The target was a peptidase C39 domain-containing protein from Dermacoccus, possibly a single domain of it.

Target sequence: MTEPDQVQGADWEAWRTVGCGVEALHHVLTQADVDVNLNEVLRAALAADGYDDALGWRHRALVEVAAAHGVPGEIVSGLDVDTLTHNGGAVWLVSVTAPEQFACTHLVAPDSRDGRLDVFWPQVHPQFGGRFLADPRWFGPKMTGRGTQFEVSA

Starting nanobody, numbered sequentially along the chain: QVQLQESGGGLVQAGGSLRLSCAASGRTLNDYFIGWFRQAPGKEREFVATVEWSDGIEVYADFVKGRFTLSRDNAKNMVYLQMNSLKPEDTAVYYCGAVPSTAFFPSVDKVDYWGQGTQVTVSS

Folding the sequences together gives this model.
Amino acid sequence: MTEPDQVQGADWEAWRTVGCGVEALHHVLTQADVDVNLNEVLRAALAADGYDDALGWRHRALVEVAAAHGVPGEIVSGLDVDTLTHNGGAVWLVSVTAPEQFACTHLVAPDSRDGRLDVFWPQVHPQFGGRFLADPRWFGPKMTGRGTQFEVSA
Amino acid sequence: QVQLQESGGGLVQAGGSLRLSCAASGRTLNDYFIGWFRQAPGKEREFVATVEWSDGIEVYADFVKGRFTLSRDNAKNMVYLQMNSLKPEDTAVYYCGAVPSTAFFPSVDKVDYWGQGTQVTVSS
């Protein structure tokens, strides 16, 4: 059984340079213990008509892919860093500026002065997996105001 | 314009602690993140932790969470890195670096000024 080109489908290596939304969504799904790889997330997001050359990844498509894996989310406008810190423990897909990209965040230690965002933003720190801890005051100015709150089981 | 000098490196056993110091000087420190980067043998230099000088806003690499802590003494223009629970993979030359506060992230490629580096060696 060999249909090589159809079996390969969309390939992450070809999409890597514009794949920030897919990479961040994959991270959301990983946080929810969904066993899925980047190629699977990419293919699902493209099948949902998720990418536009002018607009990038559509938030609605990313939410639809997550919902299909049992991870419901709600798109939020007017999202600021105070909302992220008020909803500690939630996992967020966050639209960030210049050029528009996506990060996944969650608040660590929400009840202490050490409340930092655990940020997955591979375009900022690609060599080391895009993971870092950030003061909310640093992260806030980078947000566009759009994002998605995901319900992730503890 | 900005001058950085590290000290405090040395040899330490795994599980041990070490405190690095960076003396910063210059008339524009408030325009910078100042902090720590490292380069392990055979690897590229990588971000560890920085603080924005004017506001005290901190950013840490994920791999040091819970083990390394920044602090500073503004009166003495010092930045410190307290390193606890050290592992052999923390062995590296540690550099103090200054990144413009207007940078998107205090990444290695955005560093304007480097110190000379201080060796940290963690034996197993």

All structures and outcomes below were computed, and none was measured in an assay.

## Mutant 1

The binder's proline 106, in CDR3, was changed to phenylalanine. All told, the mutant was predicted to bind more strongly than the starting design. Pro106 had only grazed the target's Trp138, whereas the phenylalanine lay against it, probably burying more nonpolar surface. Elsewhere, the binder's Phe47 gained contact with the target's Phe132, and the binder's Val59 with the target's Ala134. The replacement was carried forward.

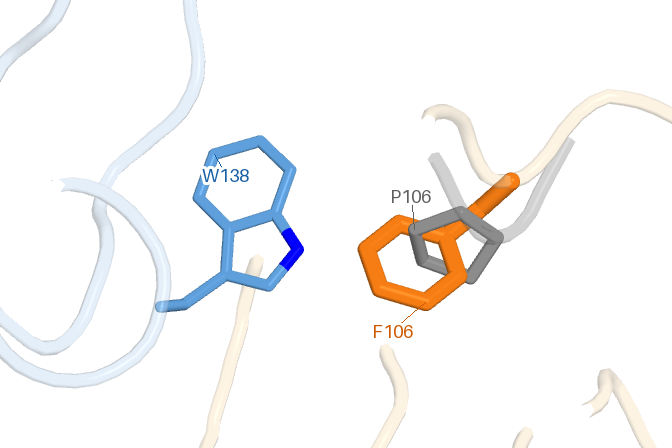
Proline 106 to phenylalanine beside the target's Trp138, with the old side chain gray, the new one orange and target residues blue. These views use one predicted model apiece and draw its polar contacts as dashes; the text follows the consensus of the predictions, so the two can differ.

## Mutant 2

The binder's valine 59, in CDR2, was changed to aspartate. Predicted binding worsened greatly relative to the best design so far. Val59 had nestled against the target's Phe132, Ala134 and Trp138, but the mutant could not be placed reliably on the target. Burying a carboxylate in this nonpolar patch would probably cost hydration with little in return. Val59 was retained.

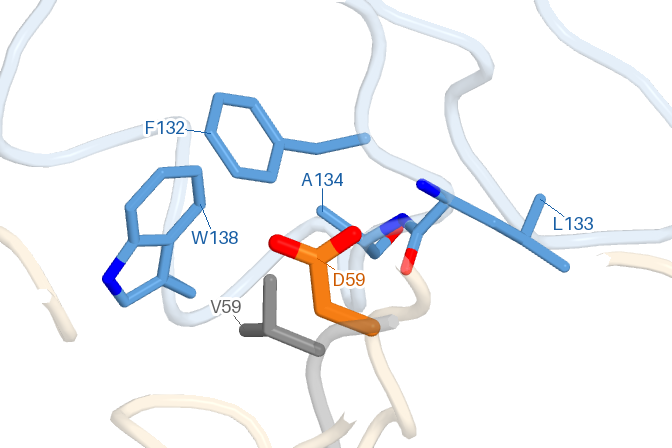
Valine 59 to aspartate, overlaid on the earlier pose, with the target's Phe132, Leu133, Ala134 and Trp138.

## Mutant 3

The binder's aspartate 55, in CDR2, was changed to serine. The computed verdict was a loss of affinity. Asp55 had made a backbone hydrogen bond to the target's Arg137, which the serine merely brushed. The binder's Ser107 also lost contact with the target's Phe128, although the binder's Tyr60 gained contact with the target's Arg116. A small shift of the loop that broke the hydrogen bond may have been responsible. Asp55 was kept.

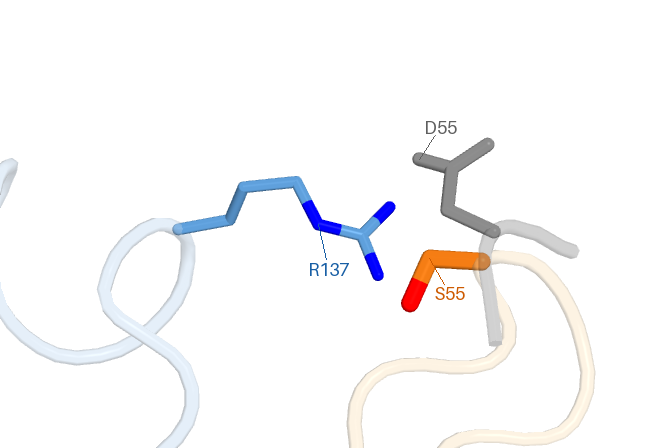
Aspartate 55 to serine, with the target's Arg137.

## Mutant 4

Four binder replacements were combined: glycine 56 to serine, isoleucine 57 to arginine and valine 59 to isoleucine in CDR2, and lysine 110 to glutamate in CDR3. Modelled with the target, the mutant appeared a much weaker binder, and its position was uncertain. Ile57 had rested on the target's Asp135, Arg137 and Trp138, with Gly56 just reaching that arginine and Val59 on the adjacent nonpolar patch. Lys110 had no consistent partner. Charge repulsion near the target's Arg137 or crowding at binder position 59 were possible causes, but could not be separated. None of the four was adopted.

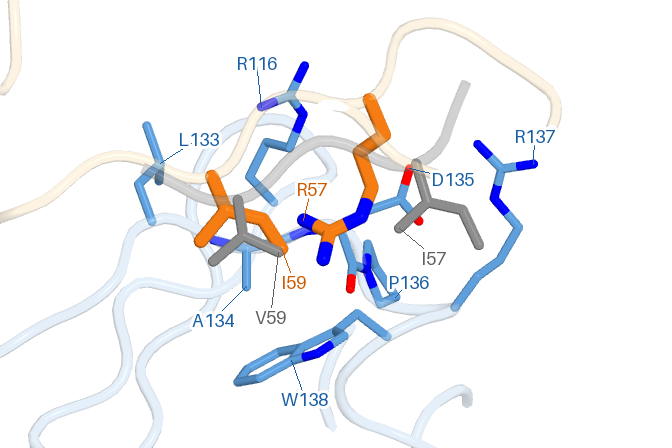
Isoleucine 57 to arginine and valine 59 to isoleucine, overlaid on the earlier pose, with the target's Arg116 and Leu133 through Trp138.

## Mutant 5

The binder's glutamate 58, in CDR2, was changed to aspartate. Predicted binding strength was far lower than for the best design so far. Glu58 had formed a salt bridge with the target's Arg116 and a backbone-to-backbone hydrogen bond with the target's Asp135, whereas the mutant had no dependable binding mode. Aspartate kept the charge, so its shorter reach or poorer suitability for an extended backbone may have been the difficulty. Glu58 stayed.

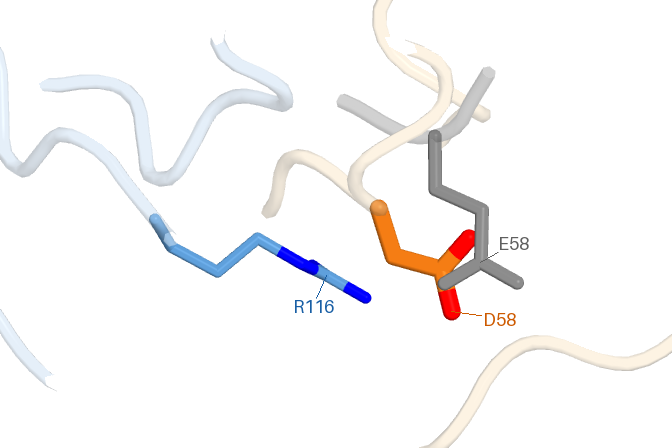
Glutamate 58 to aspartate, overlaid on the earlier pose, with the target's Arg116.

## Mutant 6

The binder's phenylalanine 105, in CDR3, was changed to tyrosine. All told, the mutant was expected to bind much more weakly. In the best design so far, Phe105 lay against the target's Pro99 and Trp121, but with tyrosine no convincing complex emerged. The only addition was a hydroxyl, suggesting little room or no partner for a polar group there. The replacement was discarded.

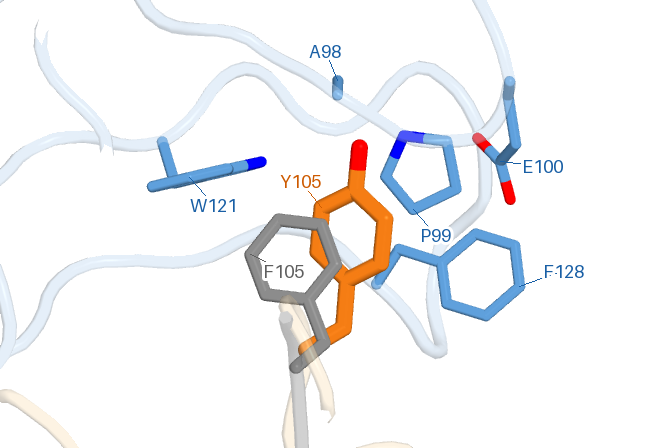
Phenylalanine 105 to tyrosine, with the target's Ala98, Pro99, Glu100, Trp121 and Phe128.

## Mutant 7

The binder's phenylalanine 104, in CDR3, was changed to leucine. Modelled binding worsened sharply. Phe104 had contacted the target's Thr97, Ala98, Pro99, Trp121 and Lys142, and made a backbone hydrogen bond to that lysine. The mutant's placement was unreliable. With phenylalanines at binder positions 105 and 106, the smaller leucine may have been unable to seat this version of the loop. Phe104 was retained.

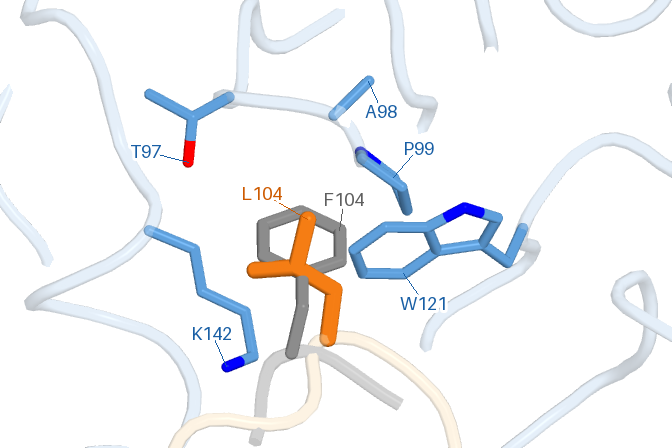
Phenylalanine 104 to leucine, with the target's Thr97, Ala98, Pro99, Trp121 and Lys142.

## Mutant 8

The binder's phenylalanine 104 was changed to aspartate. The computed verdict was a large loss of affinity. The ring that had lain against the target's Pro99 and Trp121 was gone, and no trustworthy arrangement was found. Although the target's Lys142 offered a positive charge nearby, a short carboxylate presumably could not substitute for nonpolar contact. The replacement was dropped.

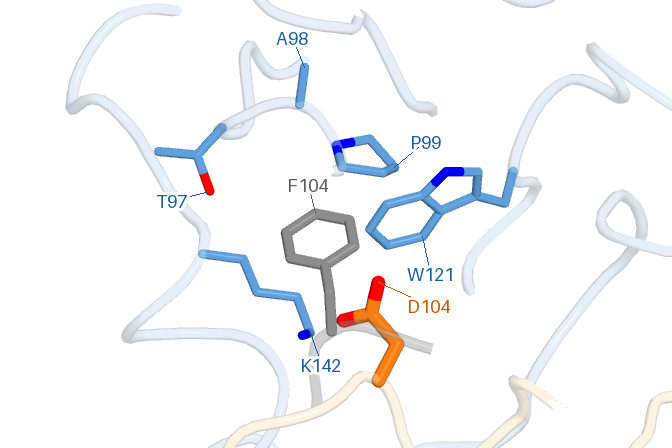
Phenylalanine 104 to aspartate, overlaid on the earlier pose, with the target's Thr97, Ala98, Pro99, Trp121 and Lys142.

## Mutant 9

The binder's phenylalanine 105 was changed to glycine. In the modelled complex, the mutant seemed a far weaker binder, with an uncertain orientation. Glycine left no side chain to meet the target's Pro99 and Trp121, and probably also made CDR3 more flexible and more costly to hold in place. Phe105 was kept.

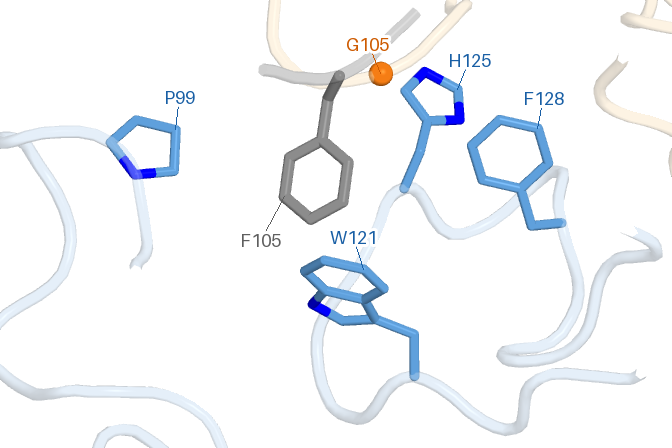
Phenylalanine 105 to glycine, with the target's Pro99, Trp121, His125 and Phe128.

## Mutant 10

The binder's phenylalanine 33, in CDR1, was changed to asparagine. Predicted affinity fell well below that of the best design so far. Phe33 had made only glancing contact with the target's Trp138, yet the mutant could not be positioned with any certainty. That contact hardly explained so large an effect, and the ring may instead have supported the neighbouring binder loops. Phe33 stayed.

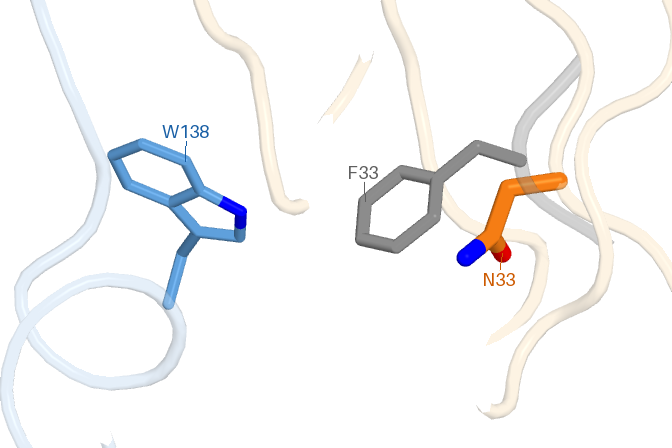
Phenylalanine 33 to asparagine, overlaid on the earlier pose, with the target's Trp138.

## Mutant 11

The binder's isoleucine 57 was changed to glutamate, alanine 103 to histidine, phenylalanine 104 to methionine and phenylalanine 106 to serine. Altogether, the mutant was predicted to bind much more weakly, and it had no well-defined placement. Ile57 and Phe106 had both leaned on the target's Trp138, Phe104 had occupied the site by the target's Pro99 and Trp121, and Ala103 had skimmed the target's Lys142. The combined loss of nonpolar contact was a plausible cause, though no single replacement could be blamed. All were discarded.

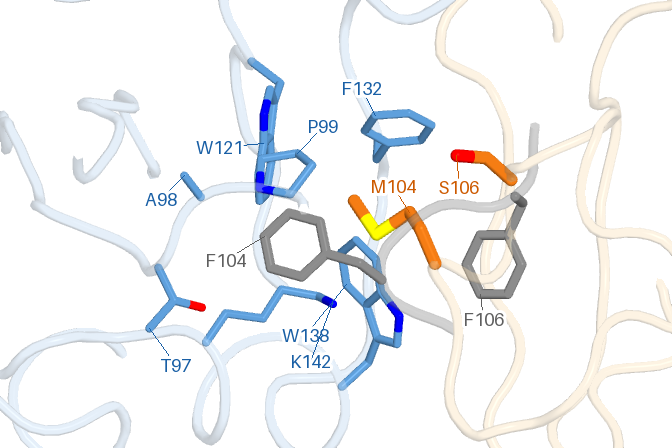
Phenylalanine 104 to methionine and phenylalanine 106 to serine, overlaid on the earlier pose, with target residues including Pro99, Trp121, Trp138 and Lys142.

## Mutant 12

The binder's glutamate 58 was changed to arginine, valine 59 to alanine, phenylalanine 105 to glycine and lysine 110 to asparagine. Predicted binding worsened markedly, and no reliable complex was obtained. Glycine at position 105 had already caused a large loss alone, so the other effects could not be judged. In principle, the new arginine could repel the target's Arg116, and alanine would cover less of the target's Phe132 and Trp138. Lys110 had lacked a stable contact. Nothing was carried forward.

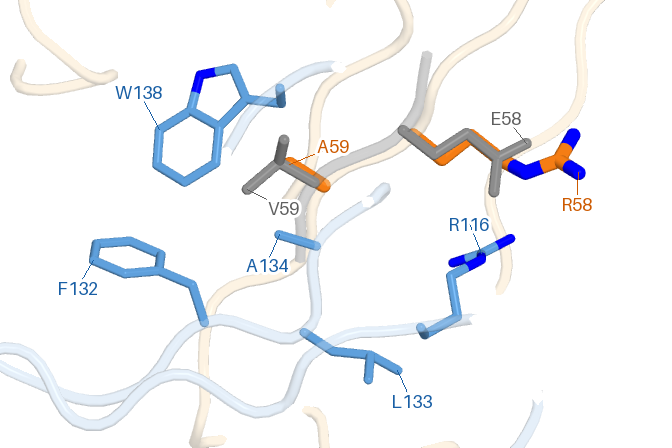
Valine 59 to alanine and glutamate 58 to arginine, overlaid on the earlier pose, with the target's Arg116, Phe132, Leu133, Ala134 and Trp138.

## Mutant 13

The binder's glutamate 58 was changed to tryptophan. The computed verdict was a gain in affinity. The salt bridge to the target's Arg116 gave way to contact with that arginine and with the target's Leu133, Ala134 and Asp135. The backbone-to-backbone hydrogen bond to Asp135 persisted, joined by further hydrogen bonding to the same residue. The binder's Val59 lost contact with the target's Ala134, as did the binder's Ser107 with the target's Phe128. Broad coverage by the indole apparently outweighed these losses and the missing charge pair. This became the best design so far.

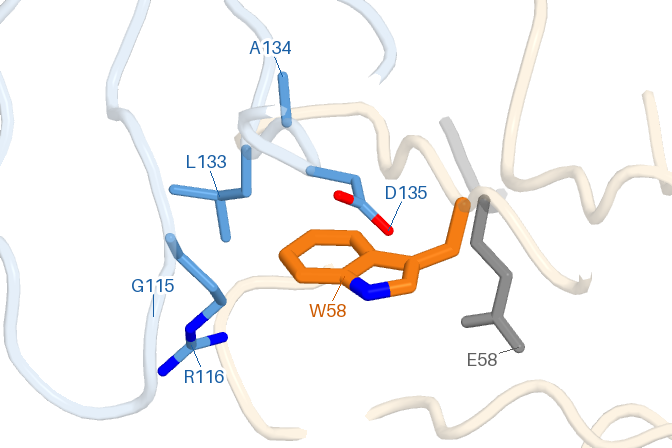
Glutamate 58 to tryptophan, with the target's Gly115, Arg116, Leu133, Ala134 and Asp135.

## Mutant 14

The binder's aspartate 55 was changed to lysine. Modelled with the target, the mutant seemed about as strong a binder as the best design so far. The backbone hydrogen bond to the target's Arg137 survived the charge reversal. Since serine had lost that bond and fared worse, backbone geometry probably mattered more here than charge. Asp55 was retained.

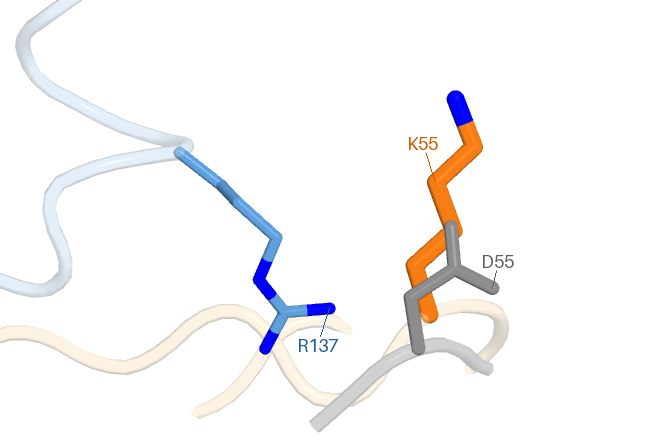
Aspartate 55 to lysine, with the target's Arg137.

## Mutant 15

Four replacements were made in the binder's CDR3: valine 99 to isoleucine, phenylalanine 104 to tryptophan, phenylalanine 105 to leucine and phenylalanine 106 back to proline. Predicted binding strength was higher than for the best design so far.

Trp104 kept contact with the target's Pro99 and Trp121 and the backbone hydrogen bond to its Lys142, while trading side-chain contact with the target's Ala98 and Lys142 for Thr97 and Phe102. Phe105 had by then lain against the target's Trp121 and Phe128, whereas Leu105 sat among the target's Trp121, Val124, Phe132 and Trp138. Position 106 shifted from the target's Trp138 to its Phe132, and the binder's Phe47 picked up the target's Phe128. Neither valine nor isoleucine at binder position 99 touched the target consistently.

The loop seemed to fit the nonpolar surface better as a unit, which could explain why the earlier advantage of Phe106 was dispensable. No replacement could be credited alone, and all four were carried forward.

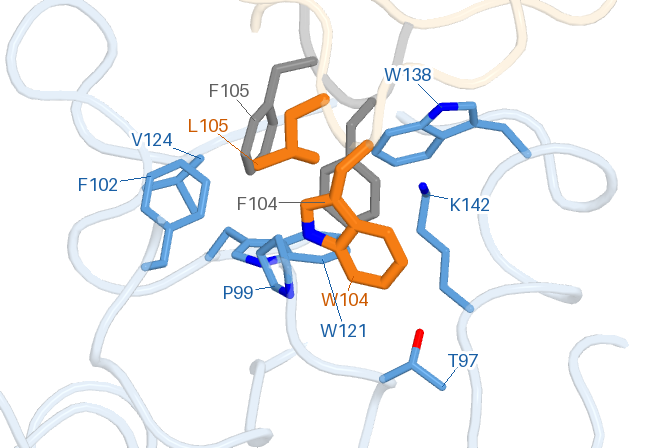
Phenylalanine 104 to tryptophan and phenylalanine 105 to leucine, with the target's Thr97, Pro99, Phe102, Trp121, Val124, Trp138 and Lys142.

## Mutant 16

The binder's leucine 105 was changed to lysine. All told, the mutant was expected to bind far more weakly. Leu105 had been surrounded by the target's Trp121, Val124, Phe132 and Trp138, and the lysine mutant yielded no credible placement. Burying a charge among these side chains was probably too costly, in keeping with the earlier intolerance of tyrosine's hydroxyl. Leu105 stayed.

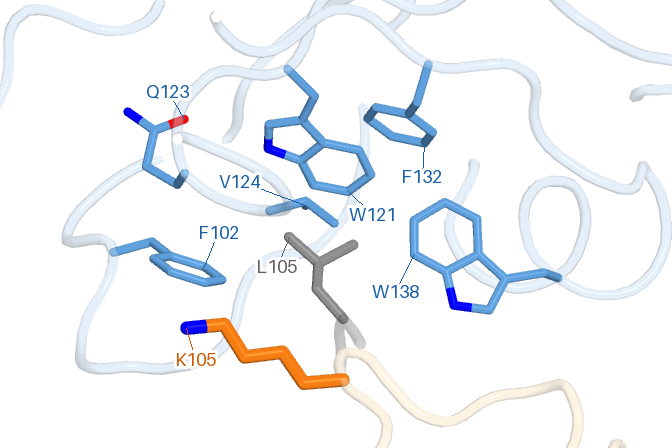
Leucine 105 to lysine, with the target's Phe102, Trp121, Gln123, Val124, Phe132 and Trp138.

## Mutant 17

The binder's tryptophan 104 was changed to leucine. Predicted binding held about level. Leucine gave up the target's Thr97 and Phe102, but still met its Pro99 and Trp121, lay against its Lys142 and kept the backbone hydrogen bond to that lysine. The same residue had caused a large loss in mutant 7, so the intervening changes, perhaps Leu105 and Pro106, appeared to have eased the need for a ring. Trp104 was retained.

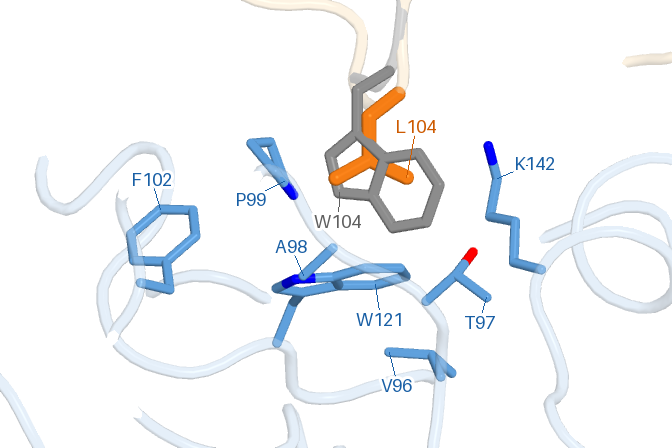
Tryptophan 104 to leucine, with the target's Val96, Thr97, Ala98, Pro99, Phe102, Trp121 and Lys142.

## Best design and target preferences

Mutant 15 was the best overall, with a confidently modelled interface and far stronger predicted binding than the starting design. It differed from the start by Trp58, Ile99, Trp104 and Leu105.

Final sequence: QVQLQESGGGLVQAGGSLRLSCAASGRTLNDYFIGWFRQAPGKEREFVATVEWSDGIWVYADFVKGRFTLSRDNAKNMVYLQMNSLKPEDTAVYYCGAIPSTAWLPSVDKVDYWGQGTQVTVSS

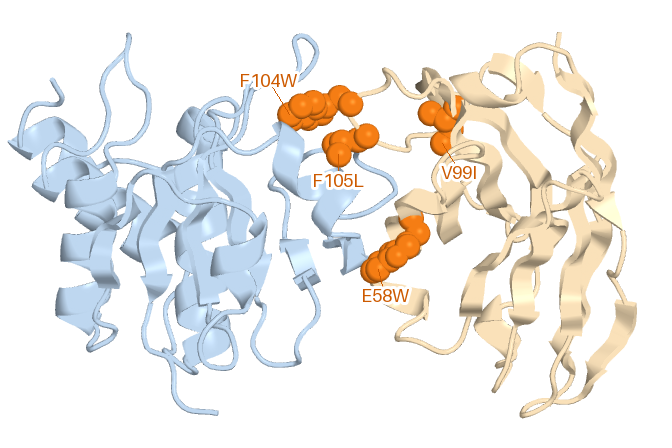
The whole final complex, with the target pale blue, the binder pale orange and the side chains that differ from the start as orange spheres.

The predictions favored a binder that paired with the target's backbone and covered the adjoining aromatic surface. The binder's Trp58, Tyr60 and Asp62 made backbone-to-backbone hydrogen bonds with the target's Asp135, Leu133 and Arg131, respectively. Along this stretch, a broad aromatic side chain was preferred at binder position 58. Nonpolar Ile57 and Val59 covered the target's Trp138, as did Phe33, which was worth preserving. Position 55 accepted either charge with its backbone hydrogen bond to the target's Arg137 intact.

In CDR3, the predictions favored a sizeable hydrophobic residue at position 104, against the target's Pro99 and Trp121, with leucine sufficient only in the later design. Position 105 called for a wholly nonpolar side chain, leucine in the best design, and the preferred residue at 106 appeared to depend on its neighbours. The replacements to avoid were aspartate at binder positions 58, 59 or 104, serine at 55, asparagine at 33, and glycine, tyrosine or lysine at 105.